The surface that this nanobody covers is a largely helical patch of a response regulator transcription factor from Ktedonobacter, where charged side chains lie among leucines and alanines. All structures and binding effects described here are computed predictions, and none has been measured.

Target sequence: MTFRQNALDPLSAREQDVLHLLTRGASNQDIAEALTVTTDTIKHHVANILSKLEVTNRTQAVARARALGLLSQGE

Starting nanobody: EVQLVESGGGLVQPGGSLRLSCAASGFTSDNAIMSWVRQAPGKGLEWVSYIDLLDGYTNYADSVKGRFTISRDNSKNTLYLQMNSLRAEDTASYYCARVELTSGSSTVWGQGTLVTVSS

Predicted structure:
């Protein structure tokens, strides 16, 4: 693709897990339960993801991640 | 009516292997994440691994990466955790959990199976 995520702060390994689950439609509580952390922890990860992807909401984050090829490799 | 039942725990020497099973029943969809979570005696819960049932994506805690493998058998609705190169710090009760990926959904937990790694 013509645009690469190198121009953005890279996502941490945990942030990549969180972003994957966001793209699957998981709520913050679902993600917290799946990764065995608090919902406050997930909110912080989501805020960091939004900042790193330069978007303002989860719908935009999912769209940006798909456009950048960050999570297109589920299988 | 939905249920998860773990089995396969036991006593094993350091360096040994065990395979845990989690038999799932009563679930009607693959729109879910399944996780292995462990609790060492006197400690809090530690996430071990998950698998996304829809697309097969997996990941592992750094503490187990390269030694543990999560997998599933769709024909039996069974989740597995293959644990190799076991260490004393792997001693814990191991639980499987299933998180339904819908708005406001709940998590189902098994009752756990004890793994003891000791000489």
């Amino acid at each position: 693709m013509t645009f690469r995520q190198n121009a953005l702060d890279p996502l941490s390994a945990r942030e990549q897990d969180v972003l994957h689950l966001l793209t699957r439609g998981a709520s913050n509580q679902d993600i917290a339960e799946a990764l065995t952390v608090t919902t406050d922890t997930i909110k912080h990860h989501v805020a960091n993801i939004l900042s790193k992807l330069e978007v303002t909401n989860r719908t935009q984050a999912v769209a940006r991640a798909r456009a950048l090829g960050l999570l297109s490799q589920g299988e | 009516e939905v249920q998860l039942v773990e089995s396969g725990g036991g006593l094993v020497q350091p360096g040994g292997s065990l395979r845990l099973s989690c038999a799932a029943s009563g679930f009607t969809s693959d729109n879910a994440i399944m996780s292995w979570v462990r609790q060492a005696p006197g400690k809090g819960l530690e996430w071990v691994s998950y698998i996304d049932l829809l697309d097969g994506y997996t990941n592992y805690a750094d503490s187990v990466k390269g030694r543990f493998t999560i997998s599933r058998d769709n024909s039996k609705n069974t989740l597995y955790l293959q644990m190799n190169s076991l260490r004393a710090e792997d001693t814990a009760s191991y639980y499987c959990a299933r998180v339904e990926l819908t708005s406001g959904s709940s998590t189902v937990w098994g009752q756990g199976t004890l793994v003891t790694v000791s000489s």

Residues are numbered sequentially along each chain, not by an antibody scheme. Each mutant is compared with its parent, the best design up to that point.

The first substitution is isoleucine 33 to tyrosine, in CDR1, where the isoleucine rests against target Leu21 and Ala34. When binding is modelled, the change hurts it severely. The mutant cannot be placed on the target with confidence, possibly because an aromatic ring is too large for this nonpolar site.

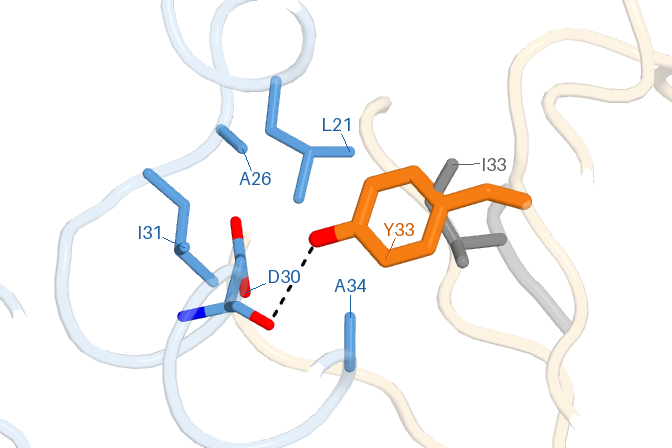
Isoleucine 33 to tyrosine, with the old side chain in gray, the new one in orange, and target residues including Leu21 and Ala34 in blue. These views use one predicted model apiece and draw its polar contacts as dashes; the text goes by what most predictions agree on, which may be fewer bonds.

In CDR2, aspartate 52 to glutamate alters a residue that hydrogen-bonds to target His20 and forms a salt bridge with target Arg24. Once glutamate is in the sequence, predicted affinity is far lower. No reliable complex emerges. Since the charge is conserved, the extra length probably spoils the geometry of these interactions.

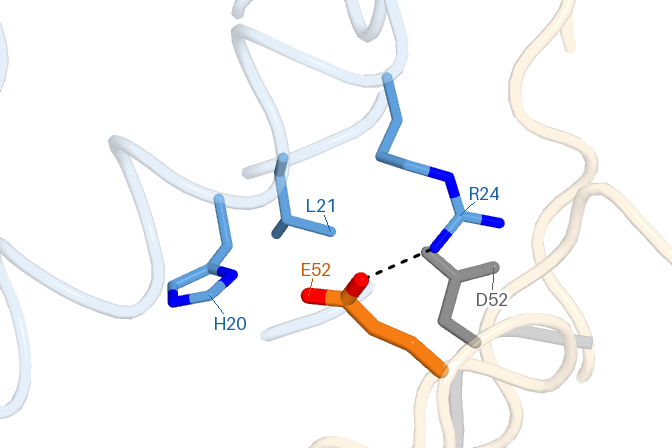
Aspartate 52 to glutamate, beside target His20, Leu21 and Arg24.

Threonine 102 to serine changes a CDR3 residue with no persistent target contact. The prediction would seem to leave affinity about where it was. Serine makes no lasting contact either, and the parent is retained.

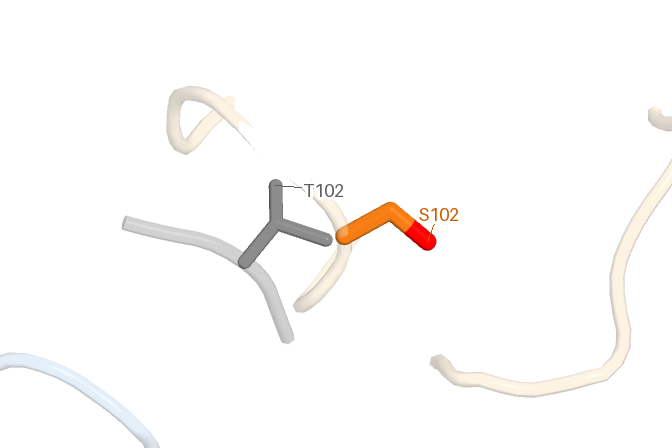
Threonine 102 to serine, with no target residue near enough to draw.

Asparagine 59 to lysine replaces a CDR2 side chain that lies against target Asp17 and hydrogen-bonds to it. From what the model says, the substitution likely diminishes binding. The mutant's position on the target is uncertain. Although lysine complements the charge of aspartate, it may be too long to stand in for the compact amide.

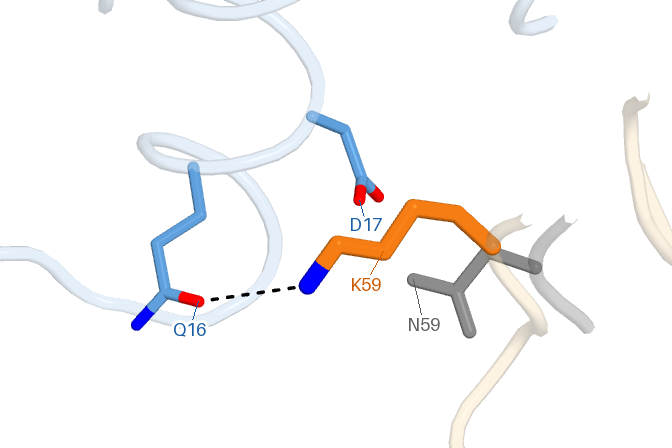
Asparagine 59 to lysine, beside target Gln16 and Asp17.

Leucine 101 to alanine shortens a CDR3 side chain that contacts target Arg24 and Ala26. Following this substitution, the modelled complex shows greatly impaired binding. No dependable bound arrangement is found, which suggests that the leucine's nonpolar bulk helps anchor the loop.

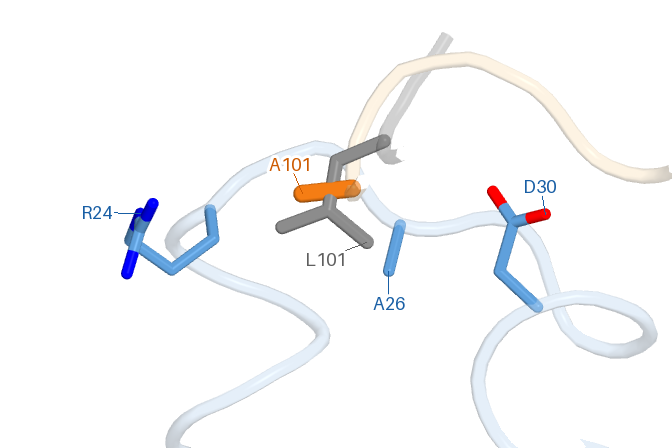
Leucine 101 to alanine, beside target Arg24, Ala26 and Asp30.

Further along CDR3, threonine 107 to alanine replaces a residue that hydrogen-bonds to target Glu33. Evaluated computationally, the change helps binding, and this mutant becomes the parent. Ala107 packs against Glu33 and hydrogen-bonds to it through the binder backbone, while binder Tyr57 gains a hydrogen bond to target Asp17. The smaller side chain may let the main chain approach the glutamate more favorably.

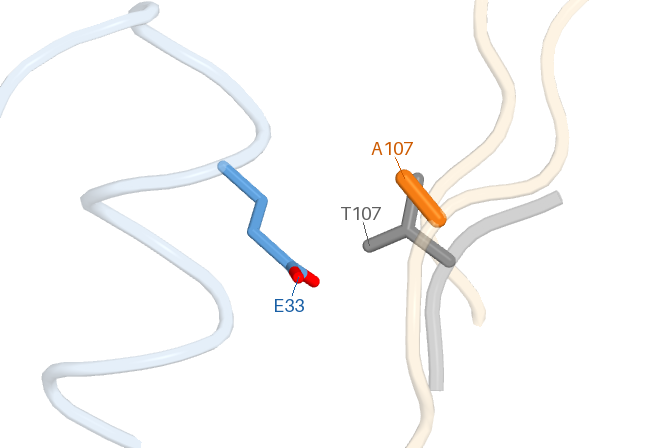
Threonine 107 to alanine, beside target Glu33.

Tyrosine 50 to phenylalanine removes the hydroxyl from a CDR2 residue that both touches and hydrogen-bonds to target Asp17. With phenylalanine in place, affinity is expected to be much higher, and the substitution is carried forward. Phe50 lies against target Asp17 and Leu35, and binder Tyr57 now packs against Asp17 as well. That aspartate already has polar partners in binder Tyr57 and Asn59, so the hydroxyl may have crowded the site.

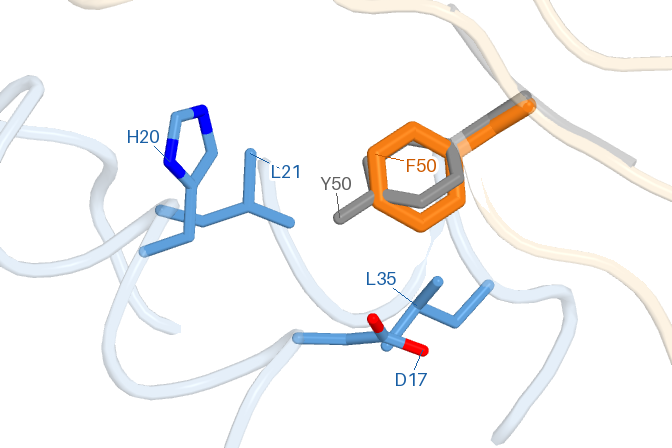
Tyrosine 50 to phenylalanine, among target Asp17, His20, Leu21 and Leu35.

Leucine 101 to phenylalanine enlarges the CDR3 residue that, in this parent, contacts target Arg24, Ala26 and Asp30. It appears to leave computed affinity lower. The ring reaches the same residues, so the contacts do not explain the loss, though a flat ring may fit less well than a branched chain.

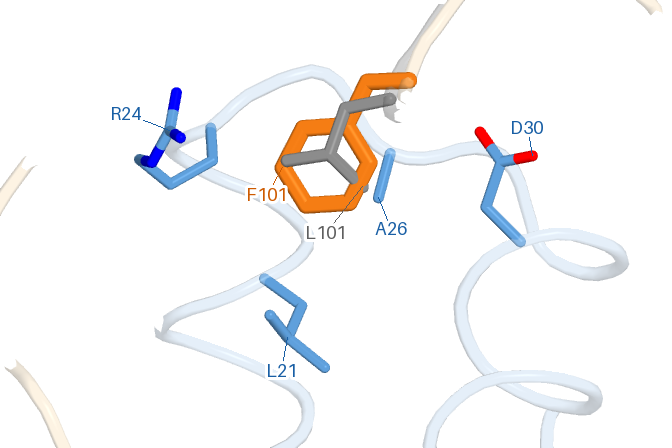
Leucine 101 to phenylalanine, among target Leu21, Arg24, Ala26 and Asp30.

Threonine 58 to serine trims a CDR2 residue that has no stable contact with the target. According to the model, it likely enhances binding, and the mutant becomes the parent. Ser58 only grazes Gly74 and Glu75 at the end of the target chain, too lightly to account for the gain.

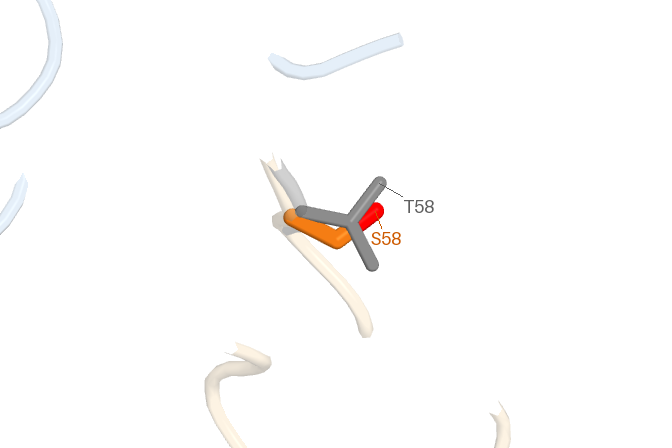
Threonine 58 to serine, with no target residue close enough to show.

Valine 99 to leucine lengthens a CDR3 side chain seated against target Asp30, Glu33 and Ala34. After the change, the complex shows impaired binding in the prediction. Leu99 keeps only Asp30. In addition, binder Ile33 loses target Ala34, and binder Leu101 loses target Ala26 and Asp30. The larger residue seems to lift its neighbors off the surface.

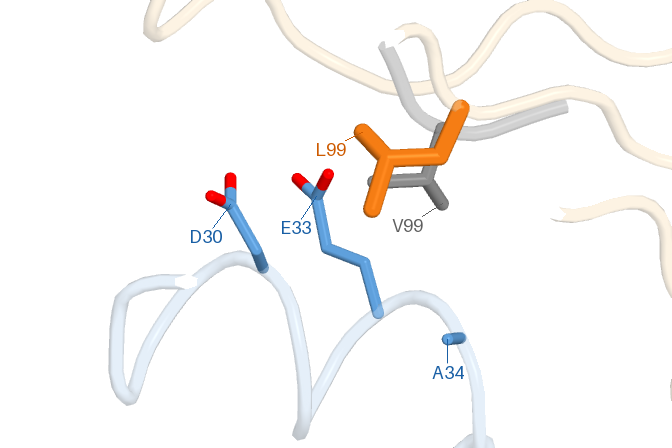
Valine 99 to leucine, beside target Asp30, Glu33 and Ala34.

Glutamate 100 to glycine removes a CDR3 side chain at a position that just brushes target Asp30. In the calculation, this neither helps nor hurts binding appreciably, and the parent stays. Glycine has the same marginal contact, suggesting that the glutamate contributes little.

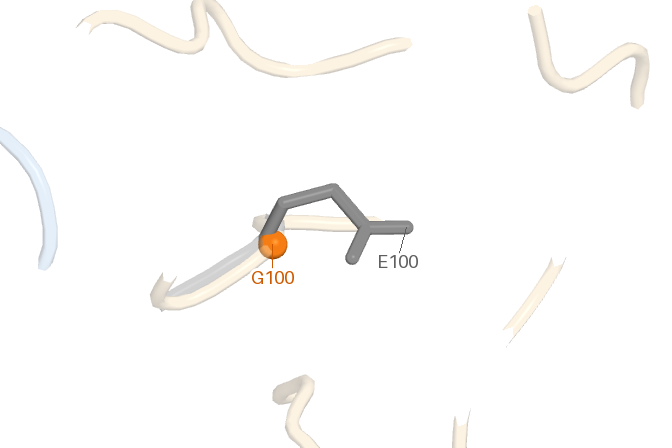
Glutamate 100 to glycine, with no target residue within drawing range.

Leucine 101 to aspartate puts a charge where the binder's leucine meets target Arg24, Ala26 and Asp30. Once aspartate is present, predicted affinity falls sharply. Asp101 forms a salt bridge with Arg24 but loses the leucine's packing. The ion pair apparently cannot replace that contact, and target Asp30 may also repel the new carboxylate.

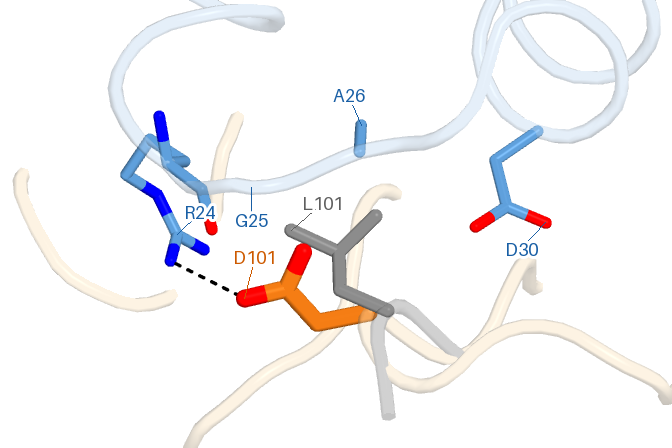
Leucine 101 to aspartate, among target Arg24, Gly25, Ala26 and Asp30.

Serine 103 to valine alters a CDR3 residue in glancing contact with target Asp30. Modelled affinity seems essentially unmoved, so the substitution is not kept. Val103 has no steady partner on the target, consistent with a position at the margin of the interface.

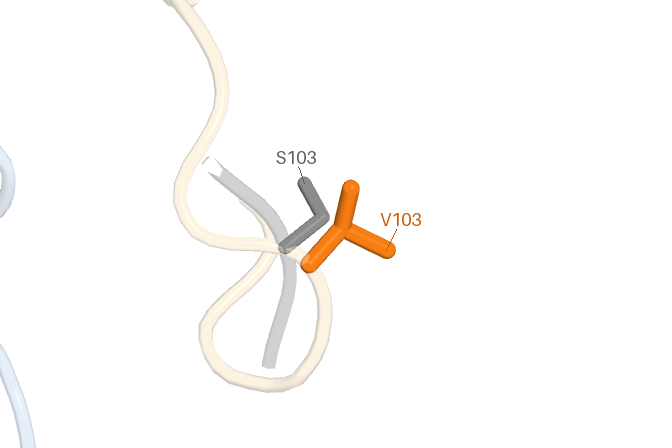
Serine 103 to valine, with no target residue near enough to appear.

Phenylalanine 50 to tyrosine restores the hydroxyl to the binder ring that lies against target Asp17 and Leu35. The model indicates that this likely diminishes binding. Tyr50 keeps both contacts and hydrogen-bonds to Asp17 again, but binder Tyr57 loses its hydrogen bond and packing there. This suggests that the tyrosines compete for the aspartate, and that contact with Leu35 does not by itself explain the advantage of phenylalanine.

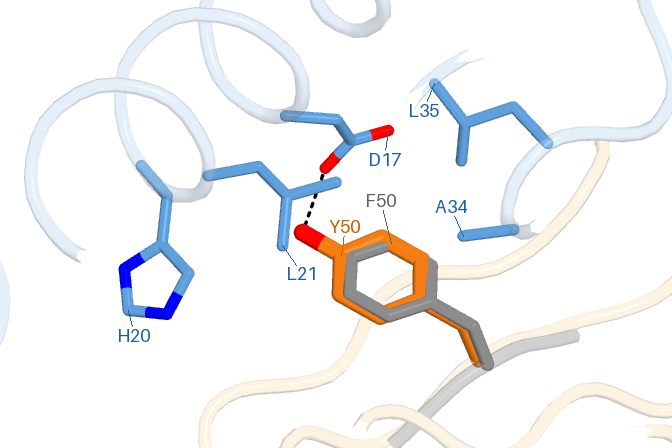
Phenylalanine 50 to tyrosine, among target residues including Asp17, His20 and Leu35.

Valine 99 to asparagine makes the binder residue against target Asp30, Glu33 and Ala34 polar. Following the substitution, the computed complex shows weaker binding. Asn99 hydrogen-bonds to Glu33 and still touches Ala34, but no longer packs against Asp30 or Glu33. The new bond probably does not repay the lost packing and the cost of drawing an amide out of water.

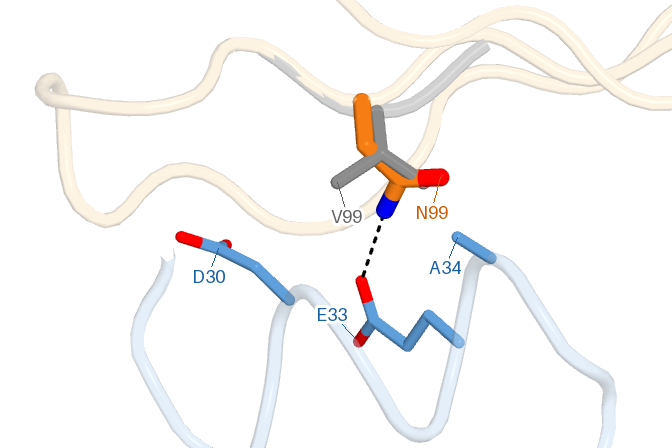
Valine 99 to asparagine, beside target Asp30, Glu33 and Ala34.

Alanine 32 to tryptophan adds bulk at a CDR1 position that scarcely reaches target Arg24. On evaluation, predicted binding is about the same, and the parent is retained. Trp32 makes no persistent target contact. Binder Asn31 loses its hydrogen bond to Arg24, while backbone hydrogen bonds appear between binder Asp30 and target Arg24, and between binder Thr102 and target Asp30. These shifts may offset one another.

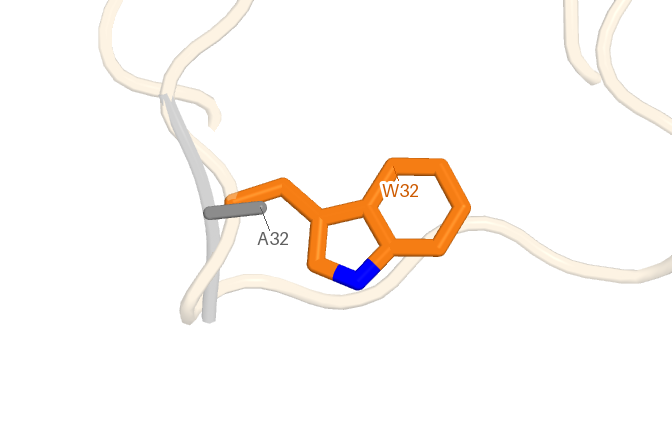
Alanine 32 to tryptophan, with no target residue close enough to draw.

The best design combines threonine 107 to alanine, tyrosine 50 to phenylalanine and threonine 58 to serine. It is predicted to bind far better than the starting nanobody, and its interface is modelled with confidence.

Final nanobody: EVQLVESGGGLVQPGGSLRLSCAASGFTSDNAIMSWVRQAPGKGLEWVSFIDLLDGYSNYADSVKGRFTISRDNSKNTLYLQMNSLRAEDTASYYCARVELTSGSSAVWGQGTLVTVSS

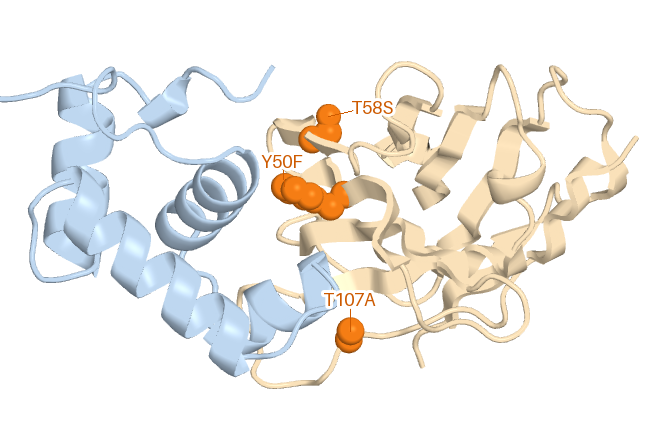
The whole final complex, with the target in pale blue, the binder in pale orange, and side chains that differ from the start as orange spheres.

Against this target, the predictions favor closely sized nonpolar side chains at the core of the interface. Binder Ile33 covers target Leu21 and Ala34, binder Val99 sits against target Asp30, Glu33 and Ala34, and binder Leu101 spans target Arg24, Ala26 and Asp30. Phenylalanine is preferred at binder position 50, leaving binder Tyr57 and Asn59 to hydrogen-bond to target Asp17. Position 52 suits a short acidic side chain facing target His20 and Arg24, and position 107 a small one whose backbone engages target Glu33. Serine is favored at position 58 for unclear reasons. Binder Asn31, Ser35, Leu45, Trp47 and Leu54 also contact the target, but their preferences are untested.

The predictions disfavor the larger residues tried at binder positions 33, 52, 59, 99 and 101, truncation at 101, and a hydroxyl on the ring at 50. They also disfavor trading packing for a hydrogen bond at 99 or a salt bridge at 101. The substitutions tried at the peripheral positions 32, 100, 102 and 103 make little predicted difference.